# Fitting a nanobody to the aromatic and polar surface of MmcQ

How can one binder satisfy tryptophan rings, lysine charges and exposed backbone within a small patch? Rings favor close packing, while polar groups need partners to replace the water they lose on binding. That was the problem posed by this site on the MmcQ protein from Oscillospiraceae.

The target sequence was: MTRDQIFAYVKEKYSTLPEYLWNSAPNYAVLRNTSNQKWYGIIMDIPENKVGLSGNEKIDVLIIKGKPDDIVHIVEMDGFAPAYHMNKKHWFAIILKHFTEQNKAVVTGLIDKSYQLSGK

The starting nanobody was: EVQLQASGGGFVQPGGSLRLSCAASGSLSGFEEVGWFRQAPGKEREFVSAIDSGDSGGSYYADSVKGRFTISRDNSKNTVYLQMNSLRAEDTATYYCAPVHSDAYMPLADYWGQGTQVTVSS

Numbering runs sequentially along each chain, without an antibody scheme. Every structure and outcome here was computed, and none was measured at the bench.

At the start, the binder's CDR3 loop made most of the contacts, lying against the target's Trp22, Trp39, Asn87 and Trp91. Each round mutated the working design, the best so far, and was compared with it.

## Round 1: D103G

The binder bearing D103G was predicted to underperform the working design. Its CDR3 Asp103 had formed a salt bridge with the target's Lys65 and hydrogen bonds involving the backbone with Asn87 and Trp91. With glycine, no reliable pose emerged. Losing the charge and loosening the loop may both have contributed, and we kept aspartate.

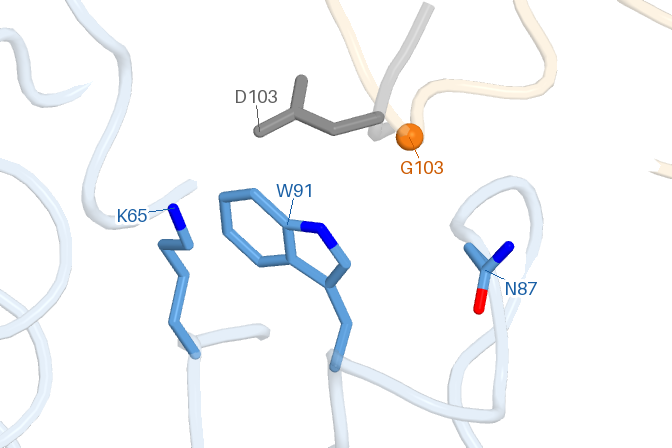
D103G is shown with target Lys65, Asn87 and Trp91, with the old side chain gray, the new orange and target residues blue in all close-ups. Each close-up shows one of several predicted models, with close polar atoms joined by dashes; the text counts only contacts that most of the models share.

## Round 2: A104T

A104T was predicted to be probably looser than the working design. Ala104, in CDR3, had rested against the target's Trp39 and Trp91 and shared a backbone hydrogen bond with Asn87. The threonine variant could not be placed with confidence, perhaps because a branched side chain crowded the rings. Alanine stayed.

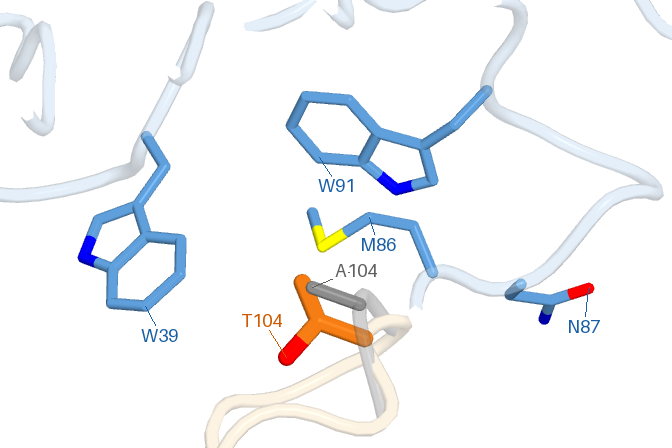
A104T is shown with target Trp39, Met86, Asn87 and Trp91.

## Round 3: A104N

In the modelled complex, A104N bound far less favorably and was discarded. It put a larger, polar amide where alanine's methyl had met the target's tryptophans. Again the pose was uncertain, but limited room was a plausible explanation.

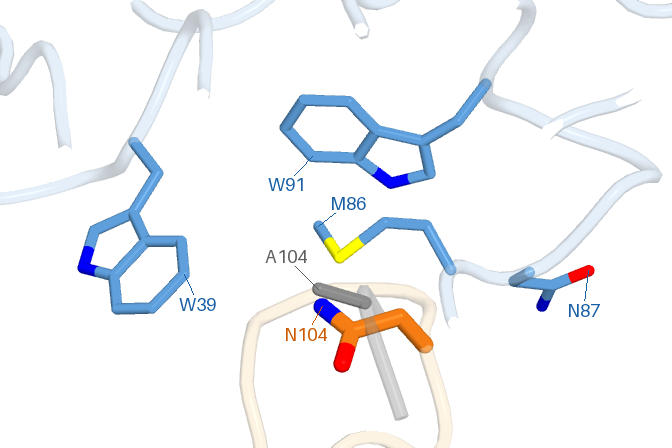
A104N is shown beside target Trp39, Met86, Asn87 and Trp91.

## Round 4: G58D/D103G/D110G

The binder carrying G58D/D103G/D110G was predicted to outperform the working design, and replaced it. In CDR2, Gly58 had made no lasting contact, whereas Asp58 formed a salt bridge with the target's Lys89. In CDR3, Gly103 gave up the Lys65 bridge and bonded backbone to backbone with Asn87. Gly110 shed aspartate's packing against target Trp22 and its hydrogen bonds to Asn23 and Ser24.

The pose also shifted. Binder Glu33 gained a hydrogen bond to Asn87 and binder Ser102 engaged Trp39, while binder Glu44 lost its bond to His85 and Ala104 let go of Asn87 and Trp91. No single mutation could take the credit, but D103G, unfavorable alone, evidently could belong to a favorable combination.

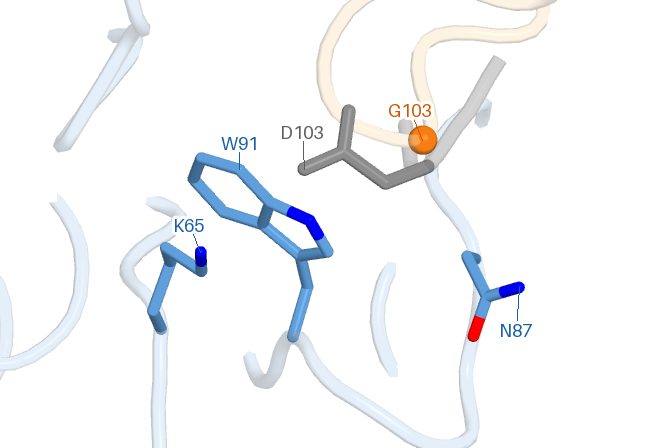
D103G is shown with target Lys65, Asn87 and Trp91.

## Round 5: Y105D

The prediction flagged Y105D as probably much looser, and we dropped it. CDR3's Tyr105 had lain across the target's His85, Met86 and Asn87, hydrogen bonding to Asn87 and, through the backbone, to His85. No dependable pose remained. A short, charged side chain presumably could not replace that broad aromatic surface.

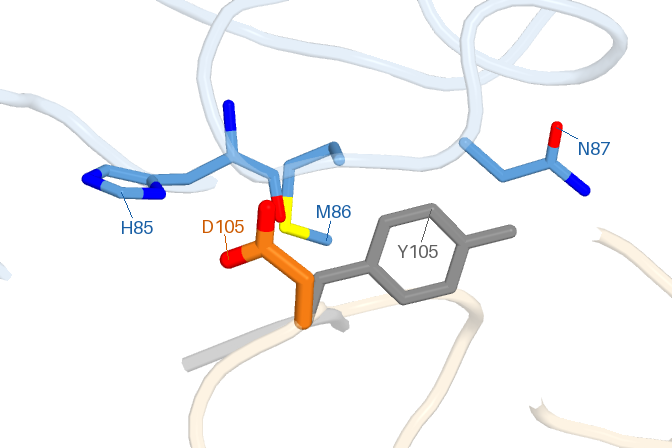
Y105D is shown with target His85, Met86 and Asn87.

## Round 6: A104I

The A104I variant was computed to bind far less favorably, so alanine stayed. In the shifted pose, binder Ala104 had nestled against the target's Trp39 and Met86. Isoleucine might seem suited to such nonpolar neighbors, yet it yielded no trustworthy pose, suggesting that size mattered more than hydrophobicity.

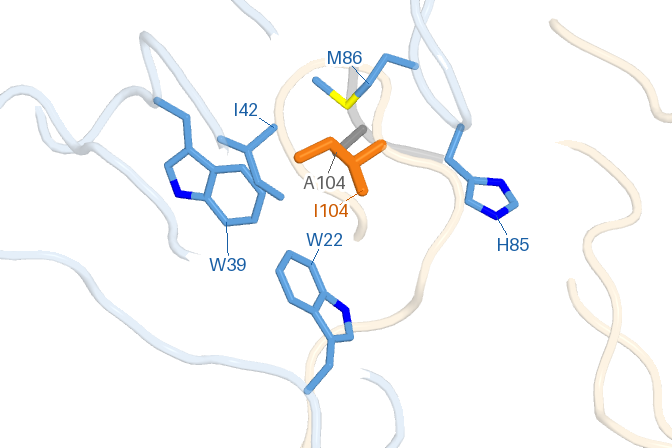
A104I is shown among target Trp22, Trp39, Ile42, His85 and Met86.

## Round 7: L108M

The L108M binder was expected to underperform the working design. CDR3's Leu108 had packed against the target's Trp22 and Trp39, and methionine kept both while also reaching Leu21. The contacts did not explain the decline, although methionine's flexibility may have carried a cost. We retained leucine.

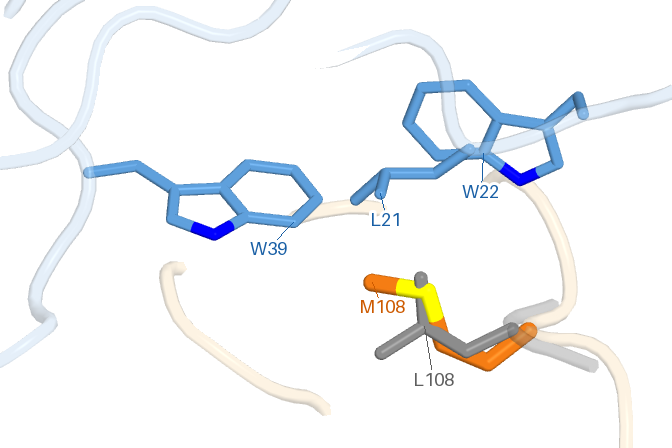
L108M is shown with target Leu21, Trp22 and Trp39.

## Round 8: D52E

D52E registered in the prediction as probably tighter and became part of the working design. Asp52, in CDR2, had only grazed the target's Asn87. Glutamate formed a salt bridge with Lys89 and a hydrogen bond to His90. One extra methylene apparently brought the same charge within reach of these partners, joining binder Asp58 at the lysine.

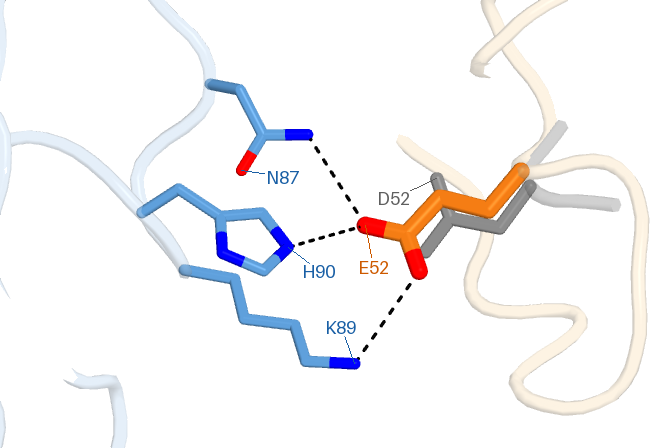
D52E is shown with target Asn87, Lys89 and His90.

## Round 9: S56Y/H101Q/P107W

The modelled S56Y/H101Q/P107W variant bound far less favorably and was set aside. CDR2's Ser56 had brushed the target's Lys89, and tyrosine found no steady partner. In CDR3, Gln101 lost histidine's packing against Trp39, while Trp107 merely preserved proline's backbone hydrogen bond to Trp22. Losing the histidine ring or proline's rigidity could have hurt, but the effects were inseparable.

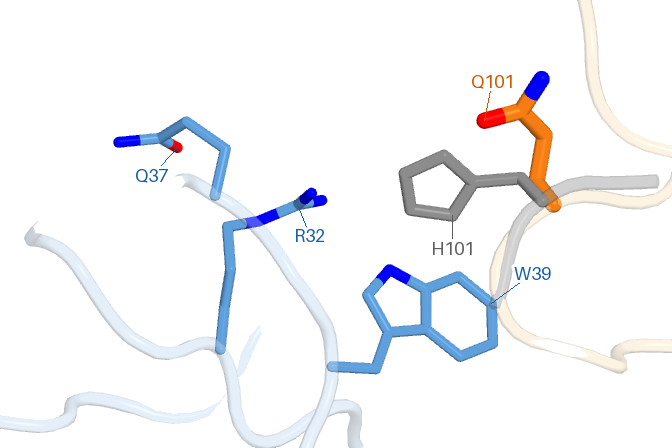
H101Q is shown with target Arg32, Gln37 and Trp39.

## Round 10: D58N/S102R/P107V

The binder with D58N/S102R/P107V was predicted to fall far short of the working design, which stood. Asn58 removed a CDR2 charge that had paired with target Lys89, and Val107 replaced the CDR3 proline. Arg102 put a long cation where serine had touched Trp39 and made backbone-mediated hydrogen bonds with Trp39 and Trp91. Arginine may have clashed with this lysine-rich surface, but without a credible pose or separate variants, the cause stayed open.

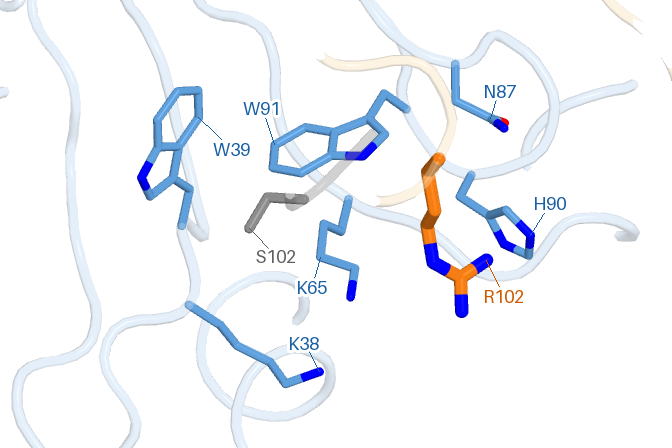
S102R is overlaid on the earlier design's pose, with target Lys38, Trp39, Lys65 and Trp91.

## Round 11: L108D

L108D emerged from the prediction as probably much looser and was rejected. Where binder Leu108 had packed against the target's Trp22 and Trp39, aspartate scarcely reached Trp22. Elsewhere, binder Glu52 lost its bridge to Lys89, His101 its packing on Trp39, and Tyr105 its packing on His85. A carboxylate seemed poorly suited to these rings, and the disruption spread.

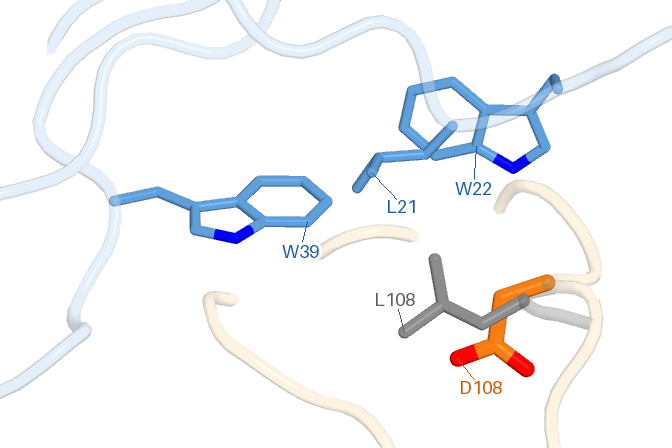
L108D is shown beside target Leu21, Trp22 and Trp39.

## Round 12: E33L/S102R/P107A

In the computed complex, E33L/S102R/P107A bound far less favorably and went no further. Leucine could not supply the hydrogen bond from CDR1's Glu33 to target Asn87, and CDR3 again lost Ser102 and Pro107. The pose was unresolved. Both rounds containing Arg102 had also removed the proline, so neither change could be singled out.

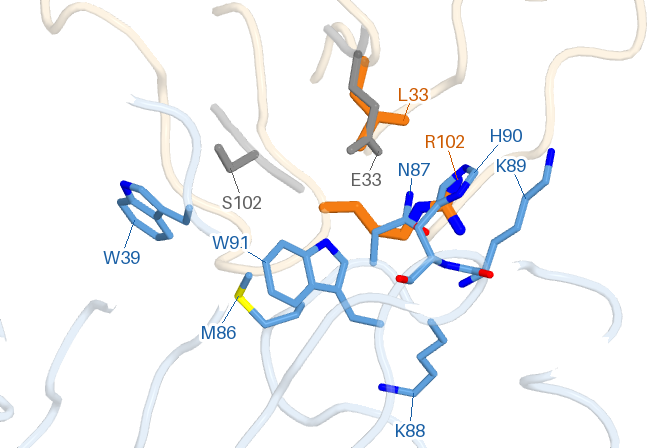
S102R and E33L are overlaid on the earlier design's pose, with target Trp39, Asn87, Lys89 and Trp91.

## Round 13: M106S

The M106S binder was predicted to perform far below the working design, so methionine stayed. CDR3's Met106 had reached among the target's Trp22, Tyr28, Met44 and His85. Serine touched only His85, adding a backbone hydrogen bond there, and probably left a nonpolar hollow unfilled.

Binder Tyr60, in the framework, gained a hydrogen bond to His90, but Glu33 lost its bond to Asn87. Binder Glu52 lost its salt bridge to Lys89, and Glu32's bridge to Lys38 gave way to simple packing.

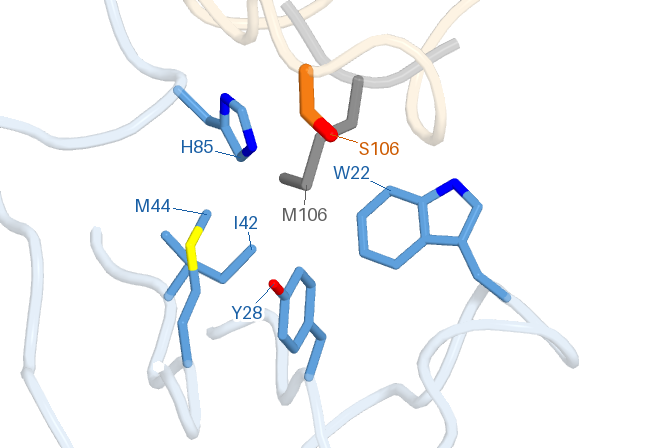
M106S is shown with target Trp22, Tyr28, Ile42, Met44 and His85.

## Round 14: A104S

The prediction marked A104S as probably tighter, and we carried it forward. Binder Ser104 packed against the target's Trp39 and Met86 just as alanine had, so the contacts offered no explanation for the gain. Being small and unbranched, serine presumably fitted where threonine, asparagine and isoleucine had not.

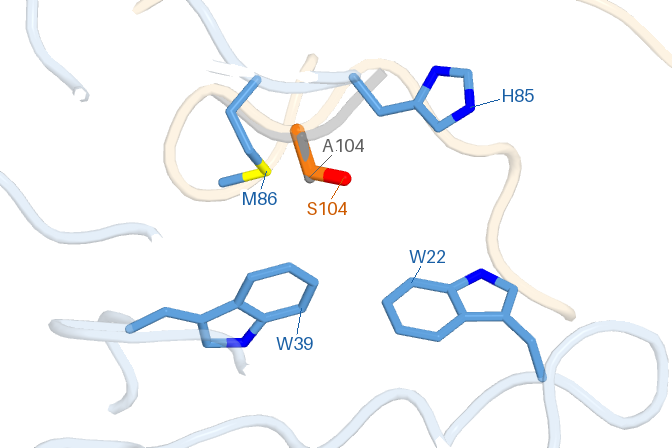
A104S is shown with target Trp22, Trp39, His85 and Met86.

## Round 15: Y105M

The Y105M variant was predicted to bind less favorably than the working design, and we kept tyrosine. Binder Met105 held the backbone bond to target His85 and packed against His85 and Met86, but lost tyrosine's packing and hydrogen bond with Asn87. Binder Leu108 picked up Leu21, while Glu33 and Glu52 lost bonds to Asn87 and Glu32 lost its Lys38 bridge. Nonpolar bulk seemed only a partial substitute for tyrosine, which may have steadied the polar network.

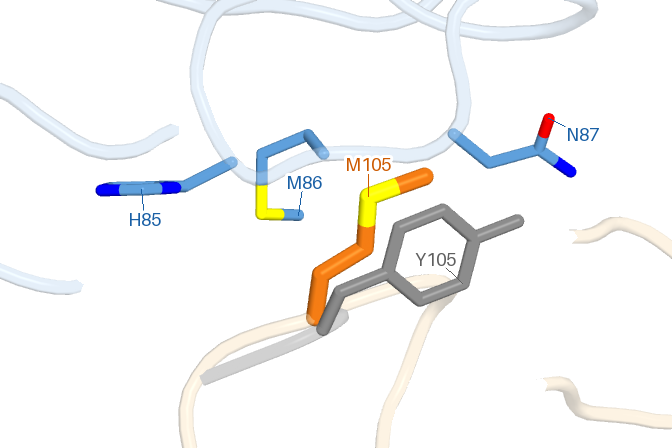
Y105M is shown beside target His85, Met86 and Asn87.

## Round 16: E32W/S56T/S104F

The binder bearing E32W/S56T/S104F was expected to underperform by a wide margin and was not kept. Tryptophan removed the CDR1 charge that paired with target Lys38, while threonine altered a marginal CDR2 contact with Lys89. Phe104 brought a ring into serine's place against Trp39 and Met86. No convincing pose resulted. Crowding would fit the earlier results at 104, though this round could not isolate it.

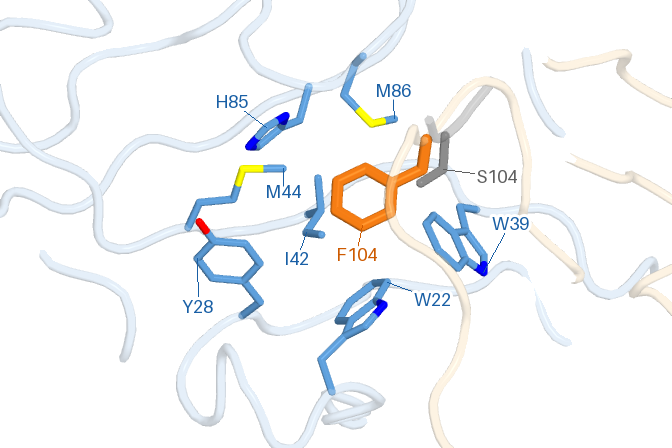
S104F is shown among target Trp22, Tyr28, Trp39, His85 and Met86.

## Round 17: S102I

S102I was flagged in the prediction as probably far looser, so serine remained. Isoleucine lacked the hydroxyl through which binder Ser102 had bonded to the backbone of target Trp39, and the complex could not be modelled reliably. This single mutation suggested a need for a compact polar group.

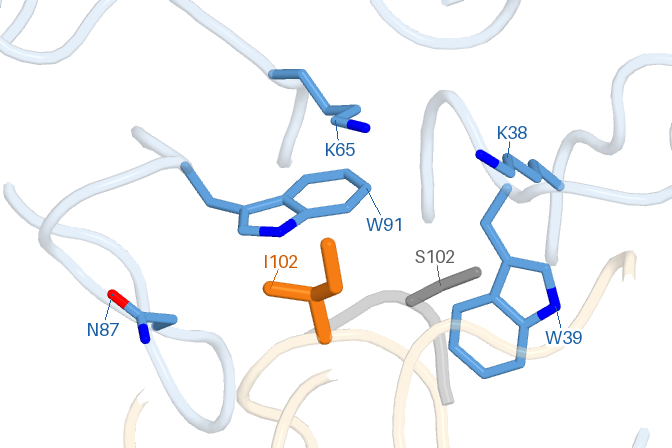
S102I is shown with target Lys38, Trp39, Lys65, Asn87 and Trp91.

## Round 18: V100I/S102D/M106L

The modelled V100I/S102D/M106L variant bound about as favorably as the working design, which we kept. Within CDR3, neither valine nor isoleucine at 100 touched the target steadily. Asp102 preserved serine's contacts with Trp39 and Trp91 and added packing against Lys38. Leu106 kept Trp22, Tyr28 and His85 but missed Met44, while binder His101 lost its packing on Trp39 and its bond to Gln37's backbone. The substitutions appeared tolerable together, although gains and losses may have cancelled.

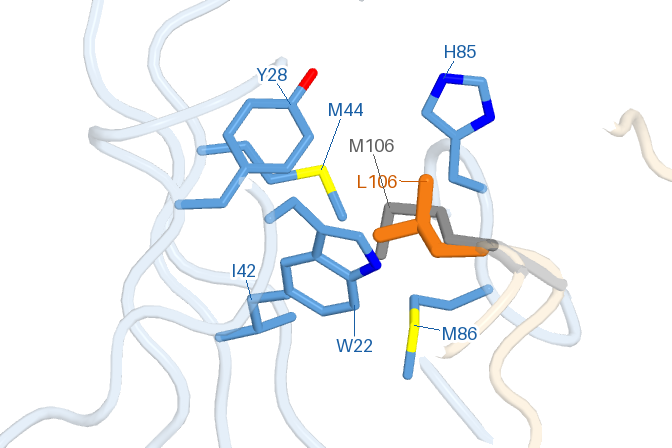
M106L is shown with target Trp22, Tyr28, Met44 and His85.

## What the target wanted

The best design came from round 14 and carried D52E/G58D/D103G/A104S/D110G. It was predicted to bind far better than the starting nanobody, with a confidently modelled interface.

Its sequence was: EVQLQASGGGFVQPGGSLRLSCAASGSLSGFEEVGWFRQAPGKEREFVSAIESGDSGDSYYADSVKGRFTISRDNSKNTVYLQMNSLRAEDTATYYCAPVHSGSYMPLAGYWGQGTQVTVSS

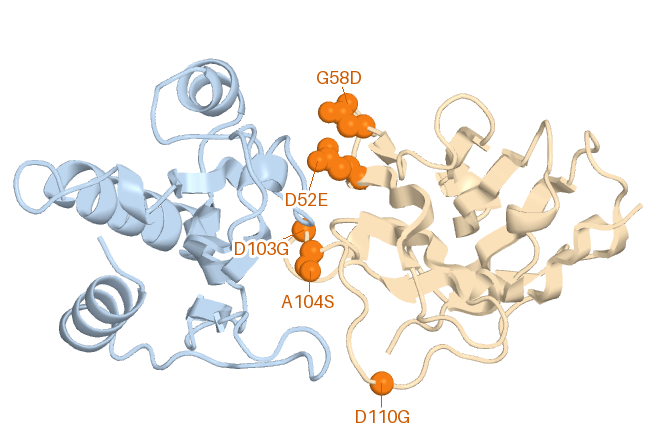
The whole final complex is shown with the target pale blue, the binder pale orange and side chains that differ from the start as orange spheres.

The predictions favored a closely fitted CDR3 core. Binder position 102 suited a compact hydrogen-bonding side chain facing Trp39's backbone, and 104 needed a very small one, preferably serine. Tyrosine at 105 covered the target's His85 to Asn87 stretch. Methionine at 106, or possibly leucine, filled the space by Trp22 and Tyr28, and leucine at 108 met Trp22 and Trp39. Binder His101 and Pro107 also made contacts, but were never tested alone.

Around that core, the models favored acidic binder residues: Glu52 and Asp58 facing Lys89, Glu32 facing Lys38, and Glu33 bonding to Asn87. Only Glu52's benefit was isolated, and the glycines at 103 and 110 were supported only together with Asp58.

The predictions argued against bulk or branching at 104, a branched hydrophobe at 102, aspartate at 105 or 108, and a small polar residue at 106. Even methionine fell short at 105 and 108, so matching each side chain's shape appeared to matter as much as making it hydrophobic.